# A nanobody at the surface of a putative transcriptional regulator

The starting design was a 123-residue nanobody set against the helices and loops of a putative transcriptional regulator from Pseudomonadota. Nothing was measured: computation supplied both the structures and the verdicts on whether binding rose, fell or held steady.

Target sequence: MNKNIDNNAKPCPLATSLSILGDKWTLLIIRDLIQGKRRYGDFASSDENIPTNILANRLKRLLEHELIAKQAYQTRPTRYEYVLTESGCELLPSIQALAKWGNDHFDCKQPPKWFFGLTIKELKNKE

Starting nanobody sequence: EVQLLESGGGEVQPGGSLRLSCAASGFTFSPPEMSWYRQAPGKQREWVSIIIHAGFTFYAESVKGRFTISRDNAKNTLYLQMSSLRAEDTAVYYCARPKSFGFYEPGEDDLYWGQGTLVTVKP

Modelled complex:
Amino acid sequence: MNKNIDNNAKPCPLATSLSILGDKWTLLIIRDLIQGKRRYGDFASSDENIPTNILANRLKRLLEHELIAKQAYQTRPTRYEYVLTESGCELLPSIQALAKWGNDHFDCKQPPKWFFGLTIKELKNKE
Amino acid sequence: EVQLLESGGGEVQPGGSLRLSCAASGFTFSPPEMSWYRQAPGKQREWVSIIIHAGFTFYAESVKGRFTISRDNAKNTLYLQMSSLRAEDTAVYYCARPKSFGFYEPGEDDLYWGQGTLVTVKP
Repeated sequence: MNKNIDNNAKPCPLATSLSILGDKWTLLIIRDLIQGKRRYGDFASSDENIPTNILANRLKRLLEHELIAKQAYQTRPTRYEYVLTESGCELLPSIQALAKWGNDHFDCKQPPKWFFGLTIKELKNKE
Repeated sequence: EVQLLESGGGEVQPGGSLRLSCAASGFTFSPPEMSWYRQAPGKQREWVSIIIHAGFTFYAESVKGRFTISRDNAKNTLYLQMSSLRAEDTAVYYCARPKSFGFYEPGEDDLYWGQGTLVTVKP
């Protein structure tokens, strides 16, 4: 196999972000986590009707990039929920900016009144 | 089926305090968004406060610093601690919960409502 890969080629930061986040579903899952949804069934029942195979794949990708983590919420049987990591919480301003742009330029449902006022600090300290 | 029952209303002197309760049933423990609204005589129902899934709280400007929303998940009960009460706080107070957890600001038909509890702040 060819091992001479050019390591000098690095994508720009936007392209790098899009390689992780650049589909219809990934930022919607993060939106739902910001709202406090934590379980697979919560994401599967979202208004956008994410296909189950896509949802599973995107949760796996978010785990691999450490934007979310699993934690147990029940022990018999053990059941898991998903939470944003500190790194995942840092996407909040980006999601807010994208939602604001969409709302300003298109006819959209209004997000919850608290959404645009939420801060990274608040999101990281949720409990 | 979801049921919401408010209590704790009554008469109070200006500057006084009351704590409202809202007993909720018909949902499993997974803390939903819950909110308080109020309706003064002859006025439209207005939003007062909300506590959301993640536990954050938000308040209408007219009540900030005087009212505190909280919940006890073990008792399935929502609270509104009201202090420094004023005559303009006189209203029927309602607790409300969304019928679904979509990512949008709910309209009145998107909420389950309680029966209401009357708070009267004497002149």

Residues are numbered sequentially along each chain, without an antibody numbering scheme. In the nanobody's CDR3 loop, the backbones of F101 and G102 hydrogen-bonded to target K37 and Q35, respectively, while F103, Y104 and E105 lay along the target stretch from K109 to F115. In CDR2, I52 and F58 rested on target W114, and A54 and F56 faced the target's C-terminal segment. E33 of CDR1 reached target Q35, and framework W47 leaned on target K113.

Each mutant was made from, and compared with, the baseline, meaning the best design up to that point.

## The aromatic side chains of CDR3 and CDR2

The first mutation was F to W at position 103, where the binder's phenylalanine sat among target R31, Q35, P111, P112 and F115. The mutant ranked lower than the starting design. Its pose was too uncertain for contacts to be assigned, though the larger indole may have been difficult to fit between those neighbors.

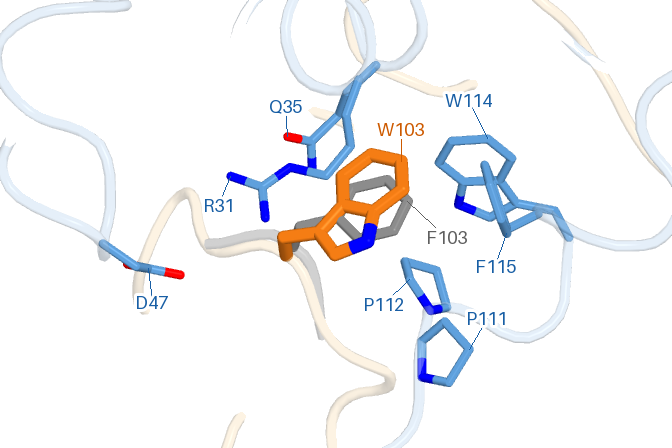
F to W at position 103, with the old side chain in gray, the new one in orange and target residues, including R31, Q35, P111, P112 and F115, in blue. Each close-up shows one of several predicted models, with close polar atoms joined by dashes; some don't hold up in repeat predictions, and the text doesn't count them.

Next door, Y to I at position 104 replaced a ring that lay against target K109. The mutation was predicted to be harmless but brought no gain, and it was not kept. Isoleucine also touched K109, suggesting that an aromatic ring was not essential for this contact.

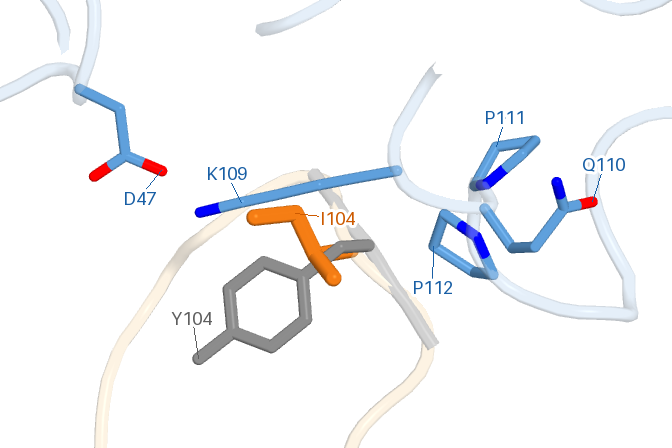
Y to I at position 104, beside target K109, Q110, P111 and P112.

F to M at position 103 substituted a flexible chain for the ring that met the target's P111, P112 and F115. This was predicted to impair binding. No reliable pose emerged, but methionine, although hydrophobic, perhaps lacked the flat face that suits packing against proline rings.

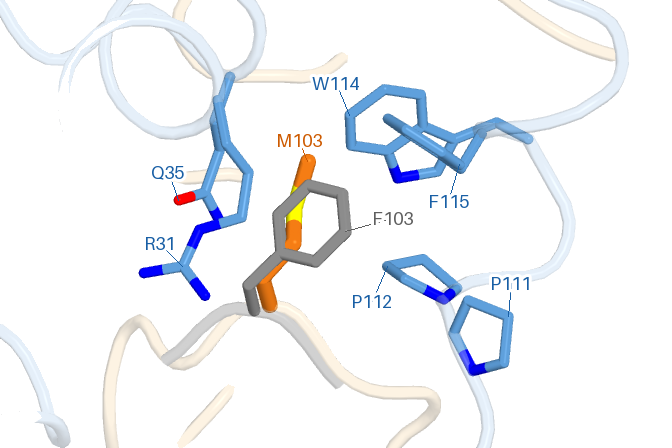
F to M at position 103, with target R31, Q35, P111, P112 and F115.

In CDR2, F to D at position 56 removed a ring in contact with target L118, E122, L123 and K126. The mutant ranked about level with the baseline, which stayed in place. Aspartate touched only K126. That so much packing could go at no apparent cost suggested that the ring contributed little on balance.

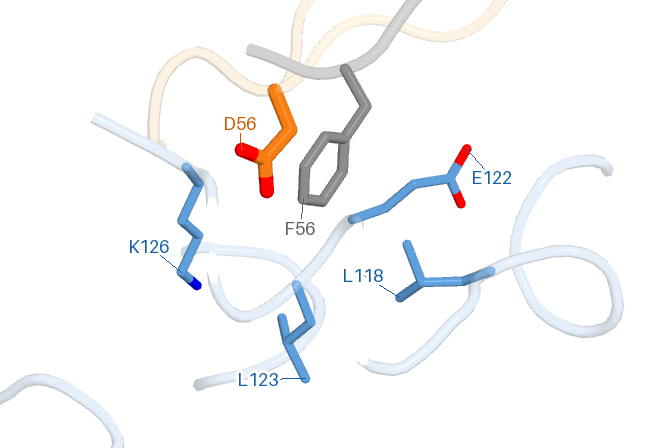
F to D at position 56, facing target L118, E122, L123 and K126.

With F to L at position 103, a branched aliphatic group replaced the ring lodged between target R31, Q35 and the prolines. The result was far inferior by the score. The complex could not be modelled with confidence, so contacts did not explain the size of the drop. Hydrophobicity alone seemed insufficient here.

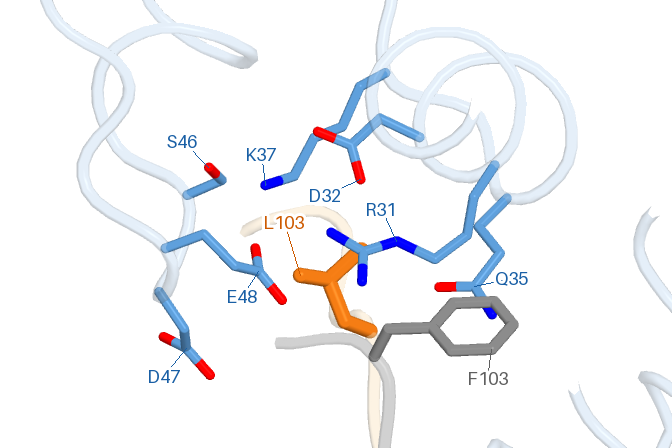
F to L at position 103, shown with target R31, Q35, K37, D47 and E48.

## Around target Q35, G36 and W114

H to V at position 53 altered a CDR2 residue that only grazed target Q35, G36 and K37. Predicted binding was essentially unchanged, and histidine stayed. Valine settled against G36, a modest contact that apparently offered no net advantage.

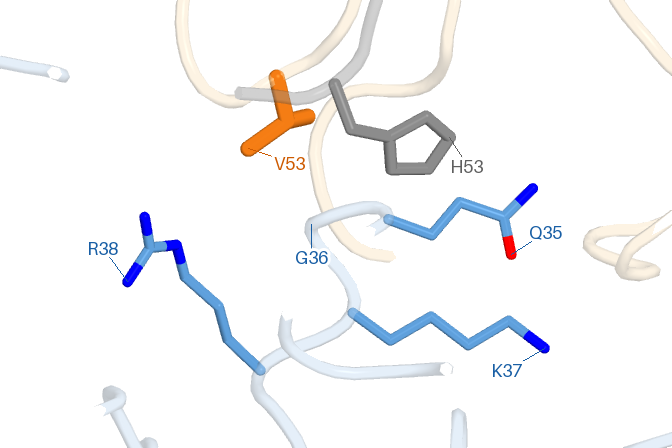
H to V at position 53, near target Q35, G36, K37 and R38.

In CDR1, E to L at position 33 replaced a glutamate hydrogen-bonded to target Q35. The mutation was predicted to be harmful. The mutant's placement was uncertain, but a leucine side chain cannot form hydrogen bonds, so depriving the target amide of a partner was a plausible cause.

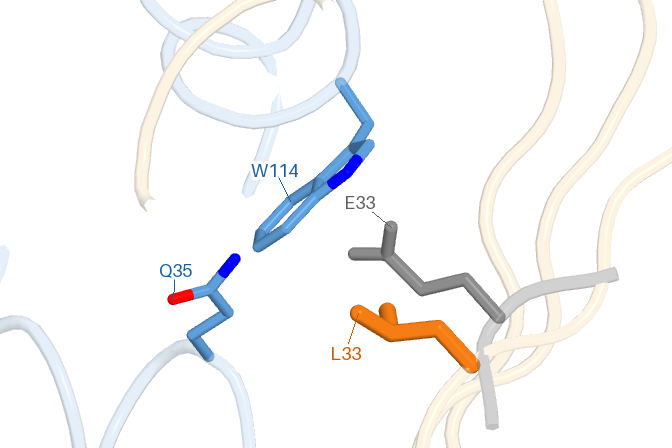
E to L at position 33, with target Q35 and W114.

I to F at position 52 enlarged a CDR2 side chain resting on target W114. This mutant ranked below the baseline and gave no dependable pose. With binder F58 already against the same tryptophan, there may have been too little room for another ring.

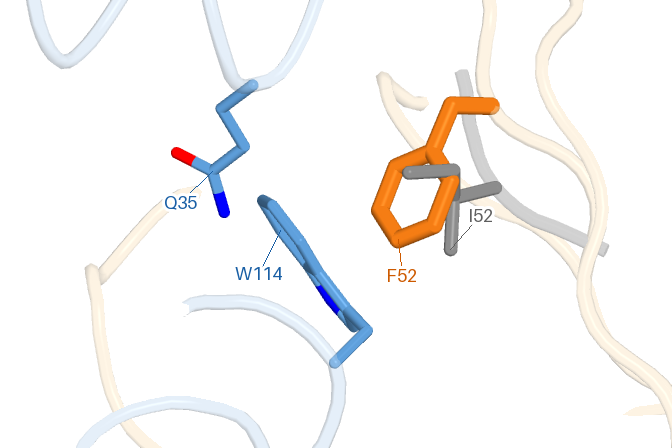
I to F at position 52, with target W114 and Q35.

G to H at position 102 added a side chain where the CDR3 backbone hydrogen-bonded to target Q35. The mutant was neither superior nor inferior by the score and was set aside. Histidine preserved the backbone bond and both touched and hydrogen-bonded to target D47, while binder A54 lost its contact with target K126. The gains and losses may have cancelled.

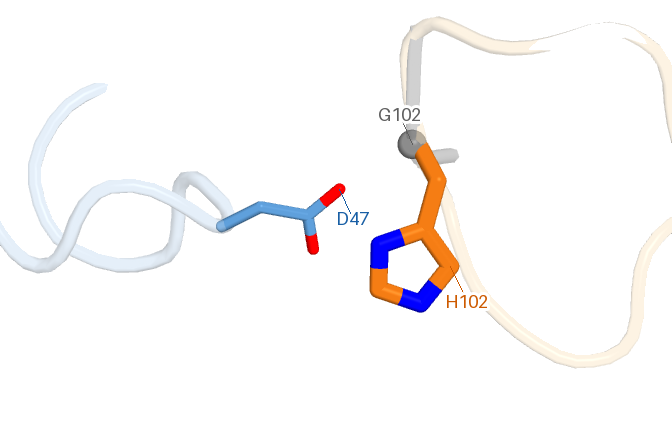
G to H at position 102, with target D47.

F to W at position 101 changed a residue that engaged target K37 through a backbone hydrogen bond. The mutation was predicted to improve binding, and this mutant became the baseline. Tryptophan retained the bond and also lay against target G36 and K37. Its broader ring probably covered a part of the loop that glycine, having no side chain, left accessible.

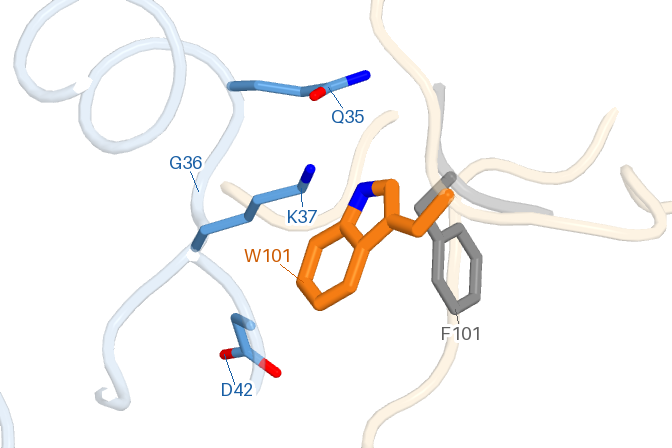
F to W at position 101, beside target Q35, G36, K37 and D42.

## The target's C-terminal segment and the loops facing CDR3

With W101 in place, A to I at position 54 enlarged a binder residue that just brushed target K126 and E127. The ranking hardly moved, and alanine was retained. Isoleucine reached target L123 and made a main-chain hydrogen bond with E127. Elsewhere, binder H53 bonded to the backbone of target Q35, but binder F56 lost touch with target K126, so the mutant seemed to trade contacts without profit.

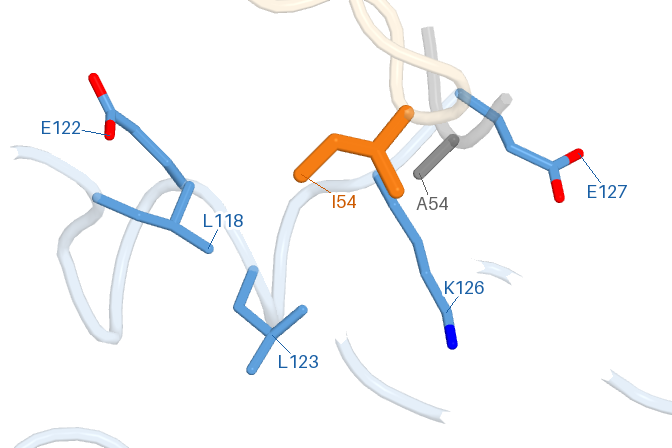
A to I at position 54, with target L118, E122, L123, K126 and E127.

F to Q at position 103 put a polar amide in place of the ring surrounded by target R31, Q35, P111, P112 and F115. The mutant was inferior by the score. Glutamine lay against target D47 instead, hydrogen-bonding to that residue's backbone and to E48, while its own backbone bonded to Q35. Binder Y104 gained contacts with target D47 and Q110. However, the backbone bonds from binder W101 and G102 to the target disappeared, as did the packing of binder E105 against target Q110. The new polar contacts apparently could not replace a ring that held CDR3 in register.

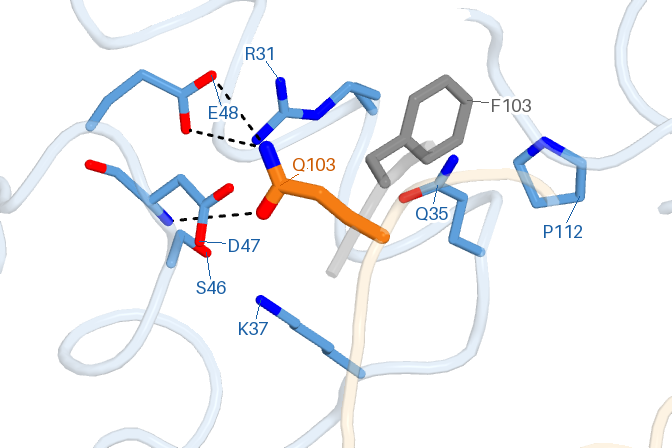
F to Q at position 103, with target R31, Q35, K37, D47, E48 and P112.

Y to L at position 104 exchanged the tyrosine lying on target K109 for an aliphatic residue. It was predicted to impair binding. Leucine still met K109, and binder F103 gained contact with target W114, so the contacts left the decline unexplained. Isoleucine had been tolerated here, but both its branching and its baseline were different.

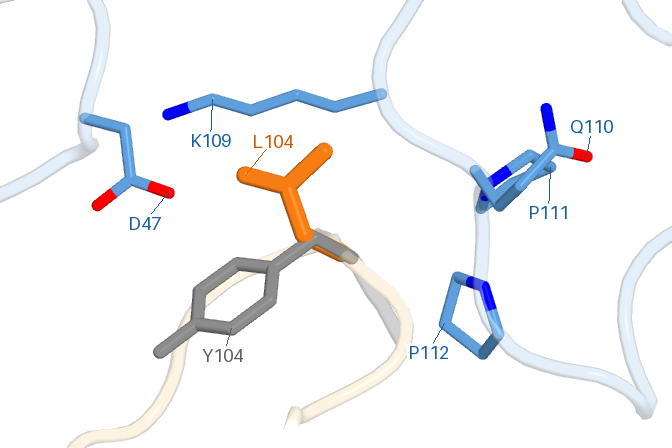
Y to L at position 104, beside target K109, Q110, P111 and P112.

F to A at position 56 left only a methyl group where the ring had spanned target L118, E122, L123 and K126. The mutant ranked far higher and became the baseline, carrying both A56 and W101. Alanine touched only E122, so added contact was not the explanation. The ring may have hindered CDR2 from settling against the target. Aspartate had also removed that bulk, on the earlier baseline, but its charge near E122 might have offset the benefit.

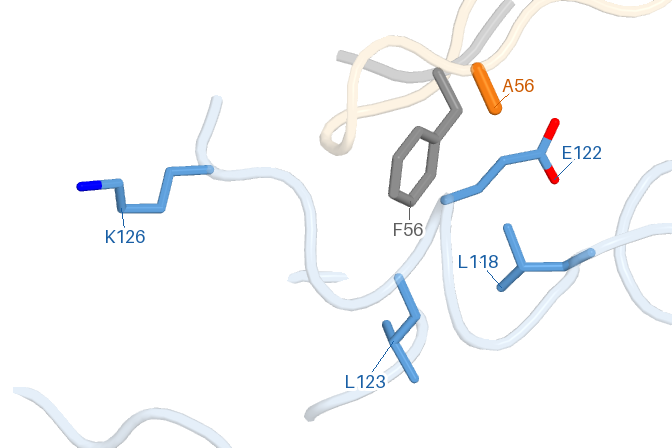
F to A at position 56, facing target L118, E122, L123 and K126.

A to N at position 54 introduced an amide where alanine now made only glancing contact with target E122, N125 and E127. Predicted to be helpful, the mutation joined the baseline. Asparagine hydrogen-bonded to the target backbone at E122, L123 and N125 and rested against N125, while its own backbone bonded to N125 and the main chain of E127. Binder H53 also gained a bond to the backbone of target I34, binder N73 bonded to target E127, and binder F58 reached target E122. The amide probably satisfied exposed backbone groups at the end of the target helix, which the side chains of alanine and isoleucine could not do.

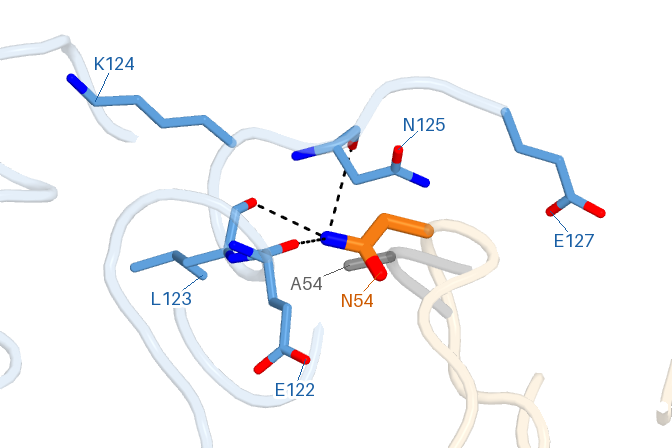
A to N at position 54, with target E122, L123, K124, N125 and E127.

G to F at position 102 placed a ring on the residue whose backbone bonded to target Q35. This mutant ranked lower and was not carried forward. The Q35 bond survived, and binder H53 and G55 gained hydrogen bonds to target Q35 and E127, respectively, but binder W101 lost its backbone bond to target K37. Phenylalanine may have disturbed its neighbor without the compensating bond to target D47 that histidine had made on an earlier baseline.

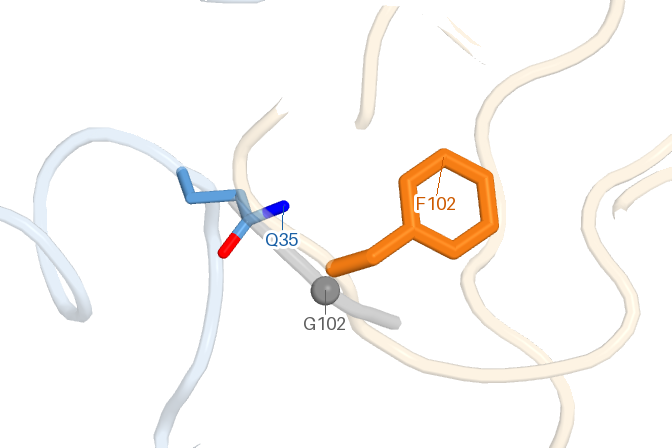
G to F at position 102, with target Q35.

## The interface as a whole

The best design combined A to N at position 54, F to A at position 56 and F to W at position 101. It ranked far higher than the start, and its interface was predicted with confidence.

Final nanobody sequence: EVQLLESGGGEVQPGGSLRLSCAASGFTFSPPEMSWYRQAPGKQREWVSIIIHNGATFYAESVKGRFTISRDNAKNTLYLQMSSLRAEDTAVYYCARPKSWGFYEPGEDDLYWGQGTLVTVKP

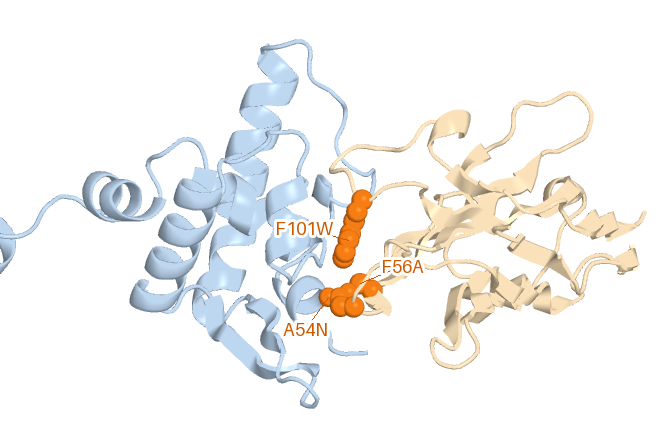
The whole final complex, with the target in pale blue, the binder in pale orange and the side chains that differ from the start as orange spheres.

In CDR3, the predictions favored a broad aromatic side chain at position 101, where tryptophan covered target Q35, G36, K37 and D42, and specifically phenylalanine at 103, among target R31, Q35, P111, P112 and F115. Glycine sufficed at 102 for the backbone bond to target Q35, with histidine tolerated. Tyrosine at 104 met target K109, as isoleucine also could. Binder E105, never varied, supplied a salt bridge to target K113 and a main-chain bond to Q110.

In CDR2, they favored an amide at position 54 to engage the target's C-terminal backbone and a small, uncharged residue at 56. Binder I50, I52 and F58 formed a hydrophobic seat for target W114, while framework W47 met target K113 and framework R71 and N73 held target E127. Of these supporting residues, only I52 was varied.

The predictions argued against tryptophan, methionine, glutamine and especially leucine at binder position 103, against phenylalanine at 52, 56 or 102, and against leucine in place of E33 or Y104. Overall, they favored a binder with well-fitted aromatic rings in CDR3 and a compact, hydrogen-bonding CDR2 surface toward the target's C-terminal segment.